Fitting a helical minibinder to a DUF5655 domain

A protein face that mixes greasy, polar and charged side chains poses a chemical problem: a binder must cover the nonpolar patches while replacing the water it strips from polar groups. Here that face, largely strands and loops, belongs to a DUF5655 domain-containing protein from Pedobacter quisquiliarum. All structures and binding effects described here are computed, not measured.

Target sequence: MTNMVFNDPQLAEFLSRKSAHSKLLLAHLVSAFDEIGEVHVHATKTMVGFRRRRNFAYIIQFGKGFIDFLLPFKEPFEDNLCFRKISQLPGEQTYNHHIRIMAAEDINEEVRFYMQKAYGLAD

Starting binder, 89 residues: SDEEEKIRIYHLRLIIEGLDNELEEYLVDDRGLSESEAFKTASSVMNEHYDAAFEAVKSLAKPGSDEISLDDFKSLLAALKELAEAIIQ

Predicted structure:
Amino acid sequence: MTNMVFNDPQLAEFLSRKSAHSKLLLAHLVSAFDEIGEVHVHATKTMVGFRRRRNFAYIIQFGKGFIDFLLPFKEPFEDNLCFRKISQLPGEQTYNHHIRIMAAEDINEEVRFYMQKAYGLAD
Amino acid sequence: SDEEEKIRIYHLRLIIEGLDNELEEYLVDDRGLSESEAFKTASSVMNEHYDAAFEAVKSLAKPGSDEISLDDFKSLLAALKELAEAIIQ
């Protein structure tokens, strides 16, 4: 079962600095992950992580009208409209797939497919 | 362990990804660039300065930590904004 977004004091403190709209988008993303399986949501000083035993997704930016989250994979899934960019880490075969969510509808079937793929790899 | 260190380093590199995206937002919102122009400008800054930014992030993180303070994040972002300004001059 996914923890409530605001019952973690560090997560609550992180979110206290964010817009109401971007927090609503986070809630939509958490709900979508909850449909996939149990996820622990946590914050560092600068980002939010989604974890099973280890992290499998991250929100690296809470913008004014959006959130950017990323899914790390060992290969680039090019030619997919849901990814605003794919960045490769120096010296590694990890590719960070960036998805921008501006509204709940942006968490569509394609995004959910990759969310499920990342979740499955994090066991 | 080696695996814990790899994960720590990965998290530090994610801070750079966050700075990159924050720089893009600044260029669109505050400087009026199109999304395409902002992406190109931020990419140019990051391509040229990635290693220096990563060394700065590592230096600002406490030993064994995968985090930097919010103030340090903002300071790094400010430096990246100045580099981007030099490009769009």

Every edit is to the binder, whose first helix makes most of the contacts. Each variant is built from and compared with the current lead, initially the starting design.

Problem: What do p.Tyr10Leu, p.Arg13Leu and p.Glu25Gln do together in the first helix?

Solution: Computed binding goes down sharply. In the current lead, Tyr10 lies against target Tyr58, Thr94 and Asn96, Arg13 against target Leu89, and Glu25 hydrogen-bonds to target Gln61 and the Lys64 backbone. The variant cannot be placed reliably, and no single edit can be blamed.

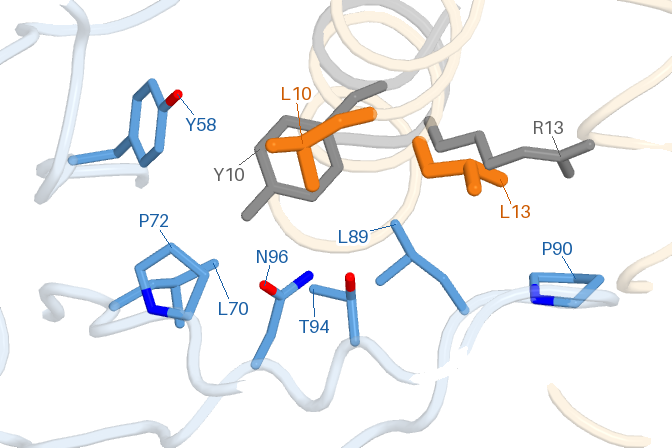
Edits p.Tyr10Leu and p.Arg13Leu near target Tyr58, Leu89 and Asn96, with old side chains gray, new ones orange and target residues blue. Dashes in these pictures mark polar contacts in a single prediction; a bond that most other predictions lack is treated as absent in the text.

Problem: What if p.Tyr10Leu comes with p.Glu17Ser and, in the second helix, p.Phe39Trp?

Solution: The combination is predicted to be very damaging. Besides Tyr10, it replaces Glu17, which hydrogen-bonds to target Ser87, Asn96 and His98, and Phe39, which only grazes target Lys85. No dependable binding arrangement emerges.

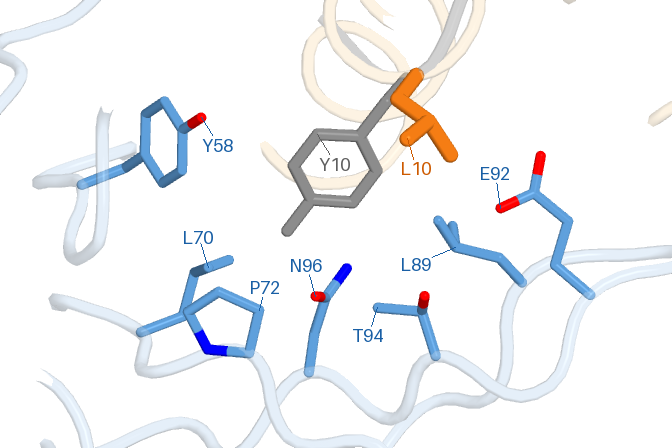
Edit p.Tyr10Leu, laid onto the earlier design's pose, near target Tyr58 and Asn96.

Problem: How does p.Tyr10Phe fare alone?

Solution: It is predicted to weaken binding. Phe10 still touches target Tyr58, but meets Pro72 and Leu89 instead of Thr94 and Asn96. Without a hydroxyl it loses tyrosine's hydrogen bond to target Asn96, which probably helps position the ring.

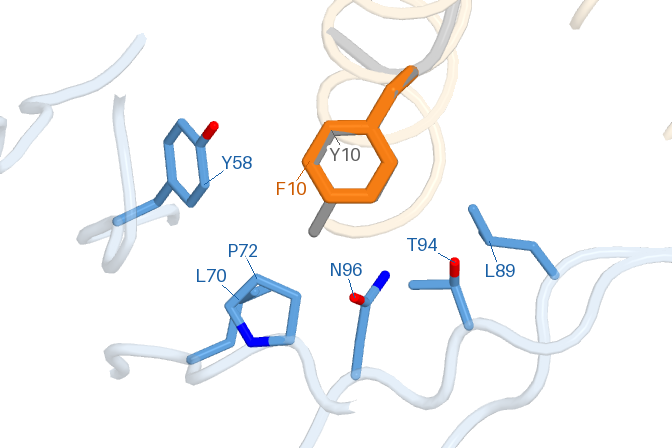
Edit p.Tyr10Phe near target Tyr58, Pro72 and Asn96.

Problem: What does p.Glu17Tyr do midway along the first helix?

Solution: It is computed to be highly unfavorable. A bulky ring replaces the carboxylate that bonds to target Ser87, Asn96 and His98. It may fit poorly there, though the model offers no trustworthy placement to check.

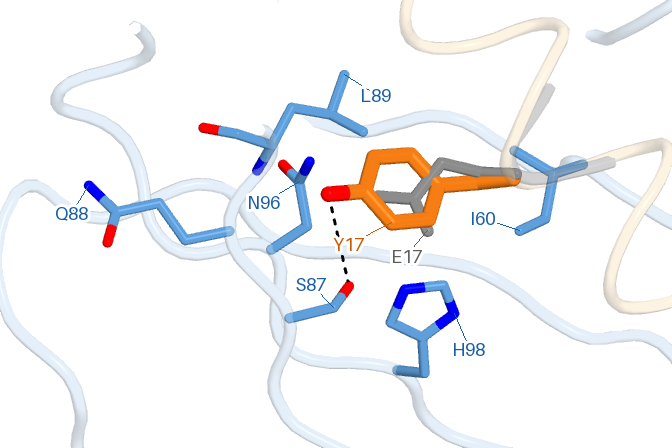
Edit p.Glu17Tyr near target Ser87, Asn96 and His98.

Problem: And if p.Glu17Tyr is joined by p.Leu14Tyr and p.Glu24Gln?

Solution: This variant comes out far behind in the prediction, with no reliable placement. It enlarges Leu14, which nestles against target Met47, Tyr58 and Leu70, and neutralizes Glu24, which forms salt bridges with target Arg84 and Lys85. Since p.Glu17Tyr alone fares badly, little is learned about its companions.

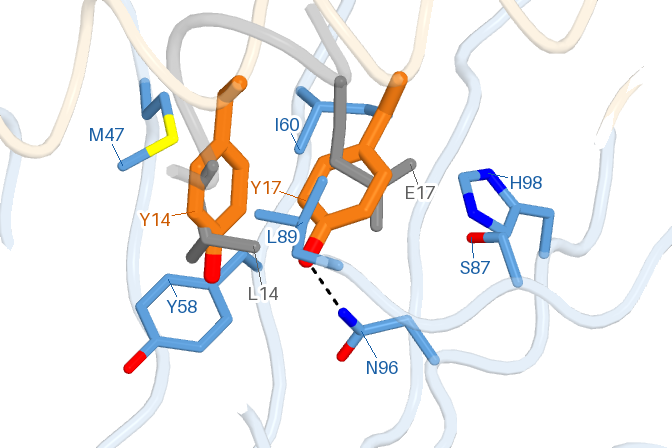
Edits p.Glu17Tyr and p.Leu14Tyr near target Met47, Tyr58 and His98.

Problem: What follows from p.Asp20Gln, p.Glu24Tyr and, in the third helix, p.Leu70Trp?

Solution: Predicted binding weakens greatly. Asp20 and Glu24 pair with the target's basic Lys85 and Arg84 patch, which their neutral replacements merely brush. Binder Leu70 rests on target Arg17, whereas Trp70 only skims that area. Lost charge pairing is a plausible cause, though it is not isolated.

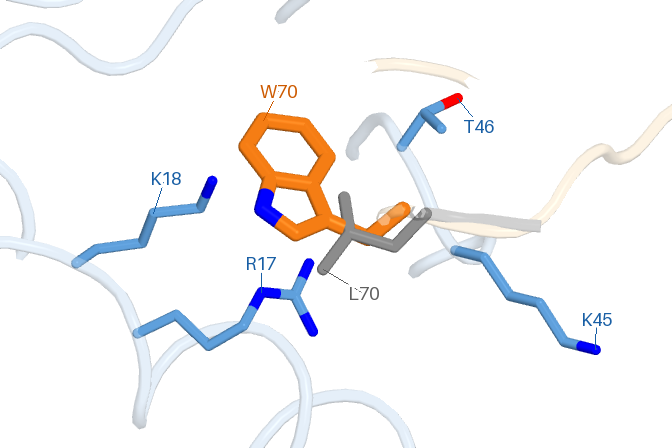
Edit p.Leu70Trp near target Arg17, Lys18, Lys45 and Thr46.

Problem: What is the effect of p.Arg13Met?

Solution: Computed binding drops steeply. Met13 keeps arginine's contact with target Leu89 and also touches Glu92, so local packing does not explain the drop. Elsewhere, hydrogen bonds to target His98 and the Lys45 and Lys64 backbones disappear, suggesting that the binder seats less well.

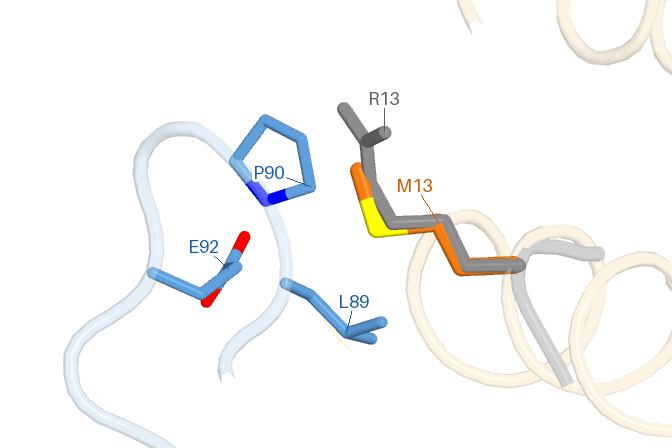
Edit p.Arg13Met near target Leu89, Pro90 and Glu92.

Problem: How do p.His11Tyr, p.Glu22Arg and p.Phe39Val perform together?

Solution: They are predicted to be severely damaging. Tyr11 touches target Tyr58 without histidine's hydrogen bond, Arg22 still meets target Gln61, and Val39 hardly reaches the target. The binder shifts, with Tyr10 losing its packing on target Asn96 and Asn21 its hold on target Gln61. Which edit drives this is unclear.

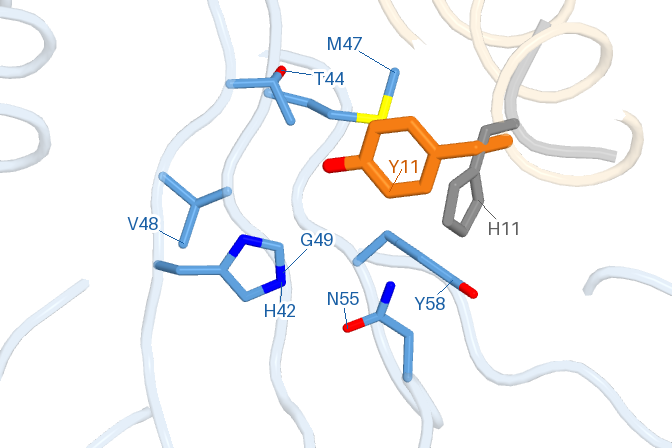
Edit p.His11Tyr near target Met47, Asn55 and Tyr58.

Problem: What happens with p.Glu17Ile?

Solution: The variant falls far behind in the prediction and has no credible placement. Isoleucine cannot make glutamate's hydrogen bonds to target Ser87, Asn96 and His98, and its branching near the backbone may be awkward in this helix.

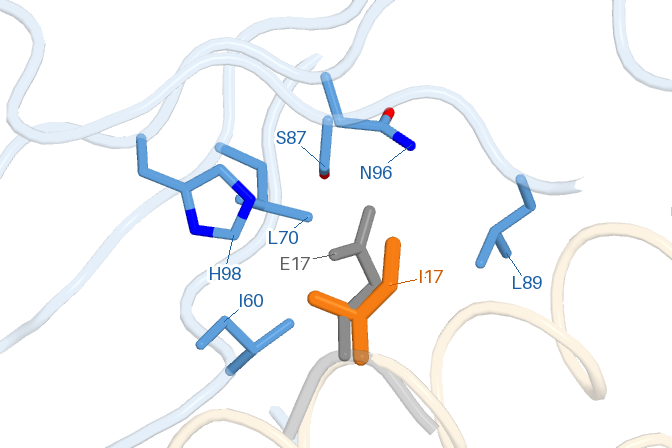
Edit p.Glu17Ile near target Ser87, Leu89 and His98.

Problem: What about p.Glu17Ala with p.Glu25Arg and the third-helix edit p.Phe73Leu?

Solution: The set is computed to be strongly unfavorable. It truncates Glu17, reverses the charge beside target Gln61 and Lys64, and removes the ring resting on target Thr46. The modelled complex is too uncertain to separate these effects.

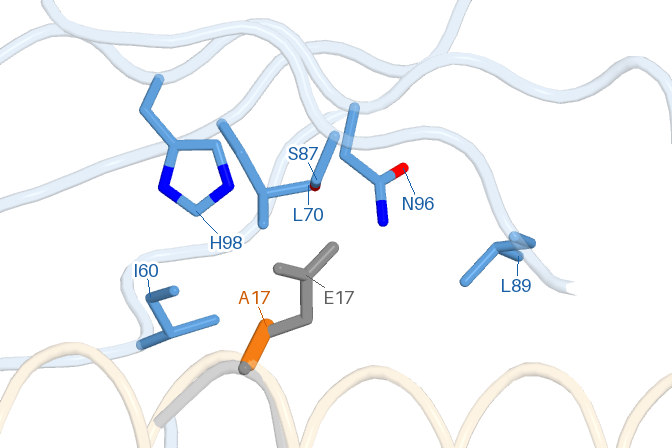
Edit p.Glu17Ala, laid onto the earlier design's pose, near target Ser87, Asn96 and His98.

Problem: What does p.Leu14Ala do alone?

Solution: Computed binding goes down dramatically, and no convincing arrangement remains. Leucine covers target Met47, Tyr58 and Leu70. Alanine is probably too short to fill that hydrophobic patch.

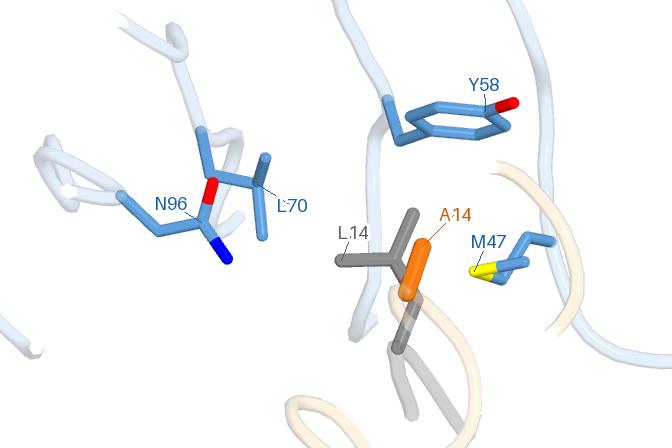
Edit p.Leu14Ala near target Met47, Tyr58 and Leu70.

Problem: How does p.Phe73Ile fare in the third helix?

Solution: It comes out behind in the prediction. Ile73 still touches target Thr46, but Tyr10 loses target Thr94 and Asn21 loses target Gln61. The phenylalanine ring may help set how the whole binder sits.

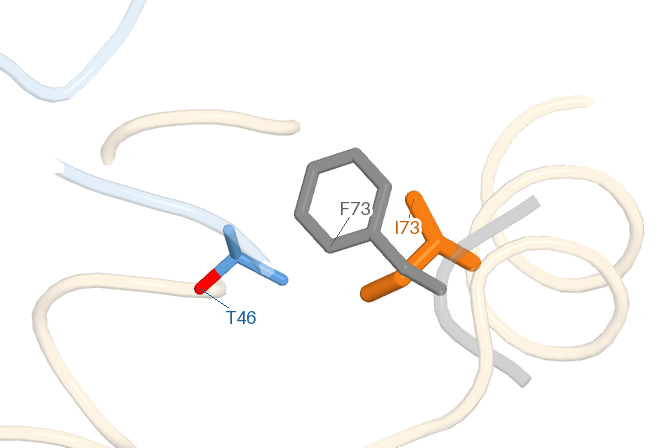
Edit p.Phe73Ile beside target Thr46.

Problem: What does p.Glu17Met bring?

Solution: It is predicted to weaken binding severely. Methionine is flexible and close to glutamate in length, but apparently gains too little to offset the bonds to target Ser87, Asn96 and His98. Its own contacts cannot be modelled with confidence.

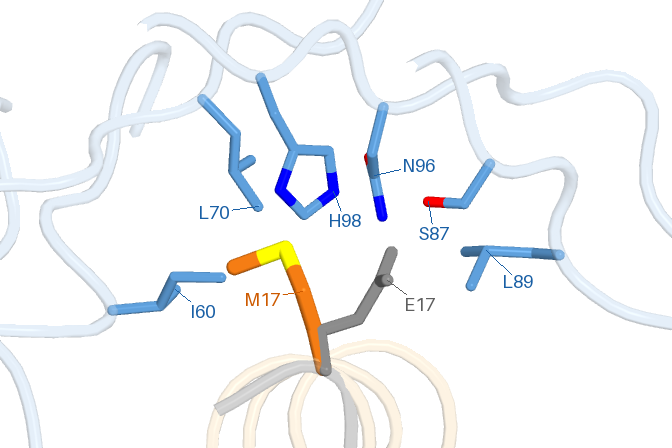
Edit p.Glu17Met, laid onto the earlier design's pose, near target Ser87, Asn96 and His98.

Problem: What is the effect of p.Asn21Ser in the first helix?

Solution: Computed binding goes up. Ser21 keeps asparagine's packing on target Gln61 and hydrogen bond to Asp68, while giving up bonds to target Lys85 and, from its own backbone, to Gln61. Neighboring Glu22 gains a hydrogen bond to target Gln61, so the smaller side chain may let the helix settle better. This variant becomes the current lead.

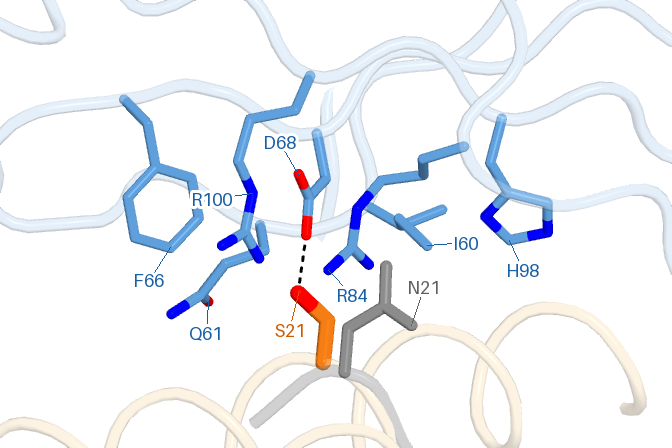
Edit p.Asn21Ser near target Gln61, Phe66 and Asp68.

Problem: How does p.Tyr10Arg fare on this background?

Solution: It is predicted to be highly damaging. Tyr10 now contacts target Tyr58, Leu89, Glu92, Thr94 and Asn96, while Arg10 only grazes Leu89 and Glu92. A flexible, charged chain seems a poor substitute for the flat ring and its hydroxyl.

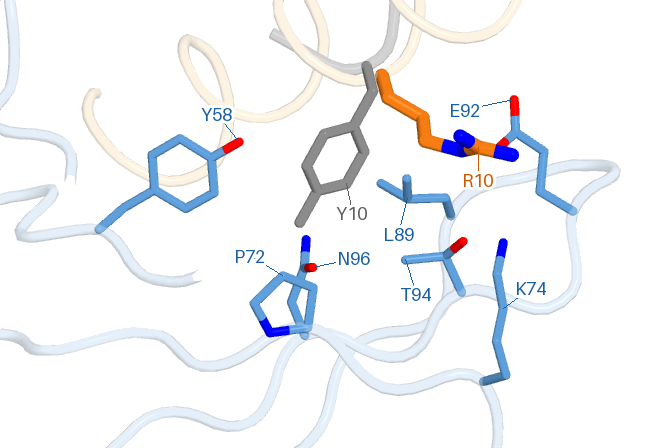
Edit p.Tyr10Arg near target Tyr58, Leu89, Glu92 and Asn96.

Problem: What does p.Ser43Glu do in the second helix?

Solution: It is predicted to be tolerated, with essentially no change. Neither side chain touches the target consistently, so the added charge probably has no partner. The edit is not kept.

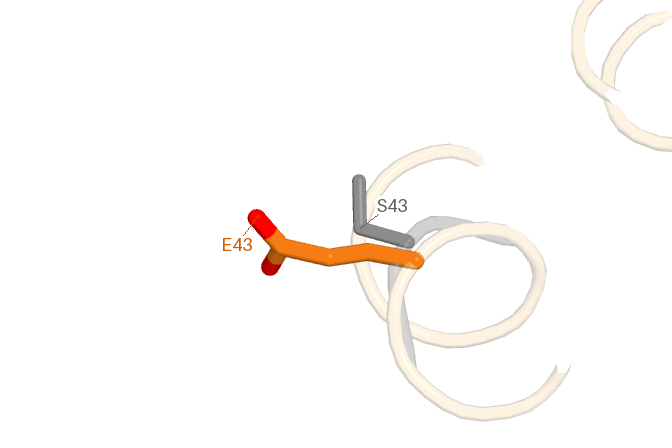
Edit p.Ser43Glu, with no target residue close enough to draw.

Problem: What comes of p.Glu17Leu, p.Asp20Glu and the second-helix edit p.Tyr50Trp?

Solution: Together they are predicted to strengthen binding. Leu17 gives up the hydrogen bonds to target Ser87, Asn96 and His98 but still rests on Leu89. Glu20 preserves the salt bridge to target Lys85, and Trp50, like tyrosine, covers target Leu89 and Pro90. Better burial of that nonpolar loop patch may compensate, though no edit can be credited alone. Glu17's bonds are evidently dispensable in this setting. All three edits pass into the current lead.

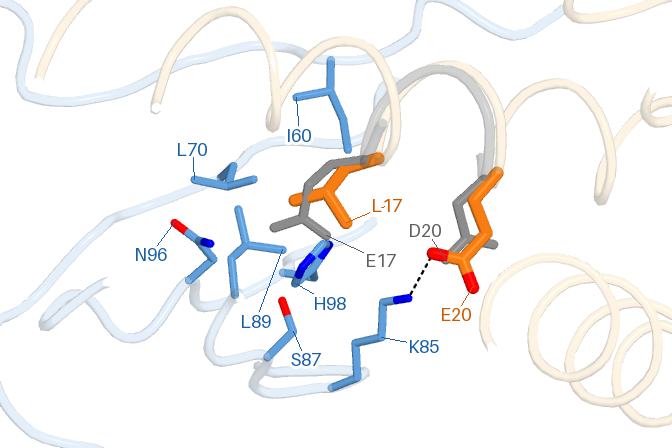
Edits p.Glu17Leu and p.Asp20Glu near target Lys85, Leu89 and His98.

Problem: What happens with p.Tyr10Phe, p.Arg13Met and p.Ser21Asn combined?

Solution: Computed binding plunges, leaving no dependable placement. The edits remove Tyr10's hydroxyl, restore the larger residue at position 21, and replace Arg13, which now forms a salt bridge with target Glu92 and hydrogen-bonds to the Pro90 backbone. Each choice was also the less favored one in an earlier single-edit comparison.

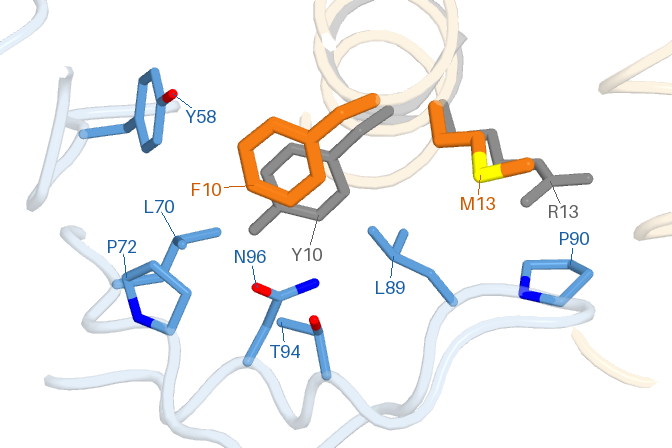
Edits p.Tyr10Phe and p.Arg13Met near target Tyr58, Pro90 and Asn96.

Problem: How do p.Arg13Leu, p.Ser21Val and p.Glu25Tyr fare together?

Solution: They come out well behind in the prediction, a large loss with no reliable placement. Arg13's charge pairing goes, as do Ser21's hydroxyl, bonded to target Gln61 and Asp68, and Glu25's carboxylate, bonded to target Gln61 and the Lys64 backbone. Those polar partners may be left unsatisfied.

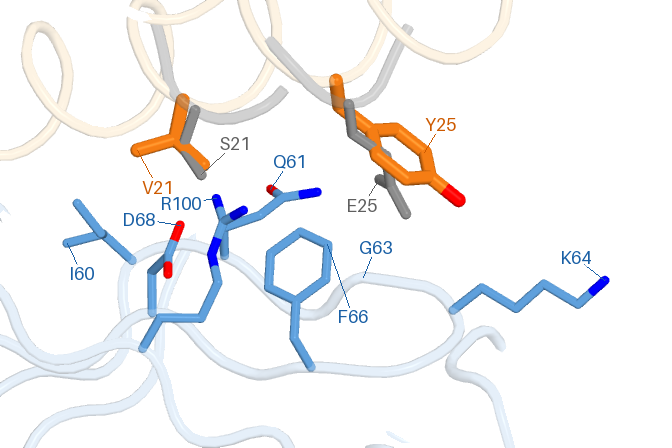
Edits p.Ser21Val and p.Glu25Tyr near target Gln61, Lys64 and Asp68.

The best design overall carries p.Glu17Leu, p.Asp20Glu, p.Asn21Ser and p.Tyr50Trp. It comes out far ahead of the start in the prediction, with a confidently modelled interface.

Final binder: SDEEEKIRIYHLRLIILGLESELEEYLVDDRGLSESEAFKTASSVMNEHWDAAFEAVKSLAKPGSDEISLDDFKSLLAALKELAEAIIQ

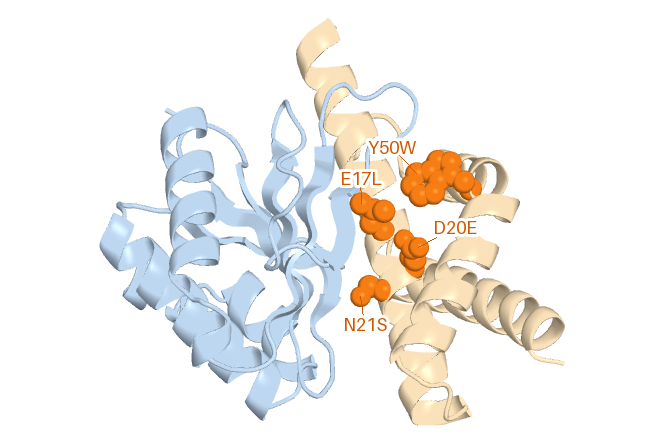
The final complex, with target pale blue, binder pale orange and side chains that differ from the start as orange spheres.

For this target, the predictions favor a first helix anchored by Tyr10, with both ring and hydroxyl, and by hydrophobic Leu14, which together cover target Tyr58, Asn96 and Met47. Binder His11 also bonds to target Tyr58, Arg13 pairs with target Glu92, and Leu17 and Trp50 cover the target's Leu89 loop. Further along, the predictions favor a small polar Ser21 beside target Gln61 and Asp68. They also favor acids, on evidence from combined edits: binder Glu20 and Glu24 face target Lys85, Arg84 and Arg100, while Glu22 and Glu25 bond to target Gln61. Binder Phe73 supplies a supporting ring on target Thr46.

The predictions argue against shrinking binder Leu14, replacing Tyr10, Arg13 or Phe73, and stripping the acids. They also discourage treating hydrophobic residues as interchangeable at binder position 17: isoleucine, methionine and tyrosine each fare badly on the starting design, and leucine is favored only as tested, alongside Glu20, Ser21 and Trp50.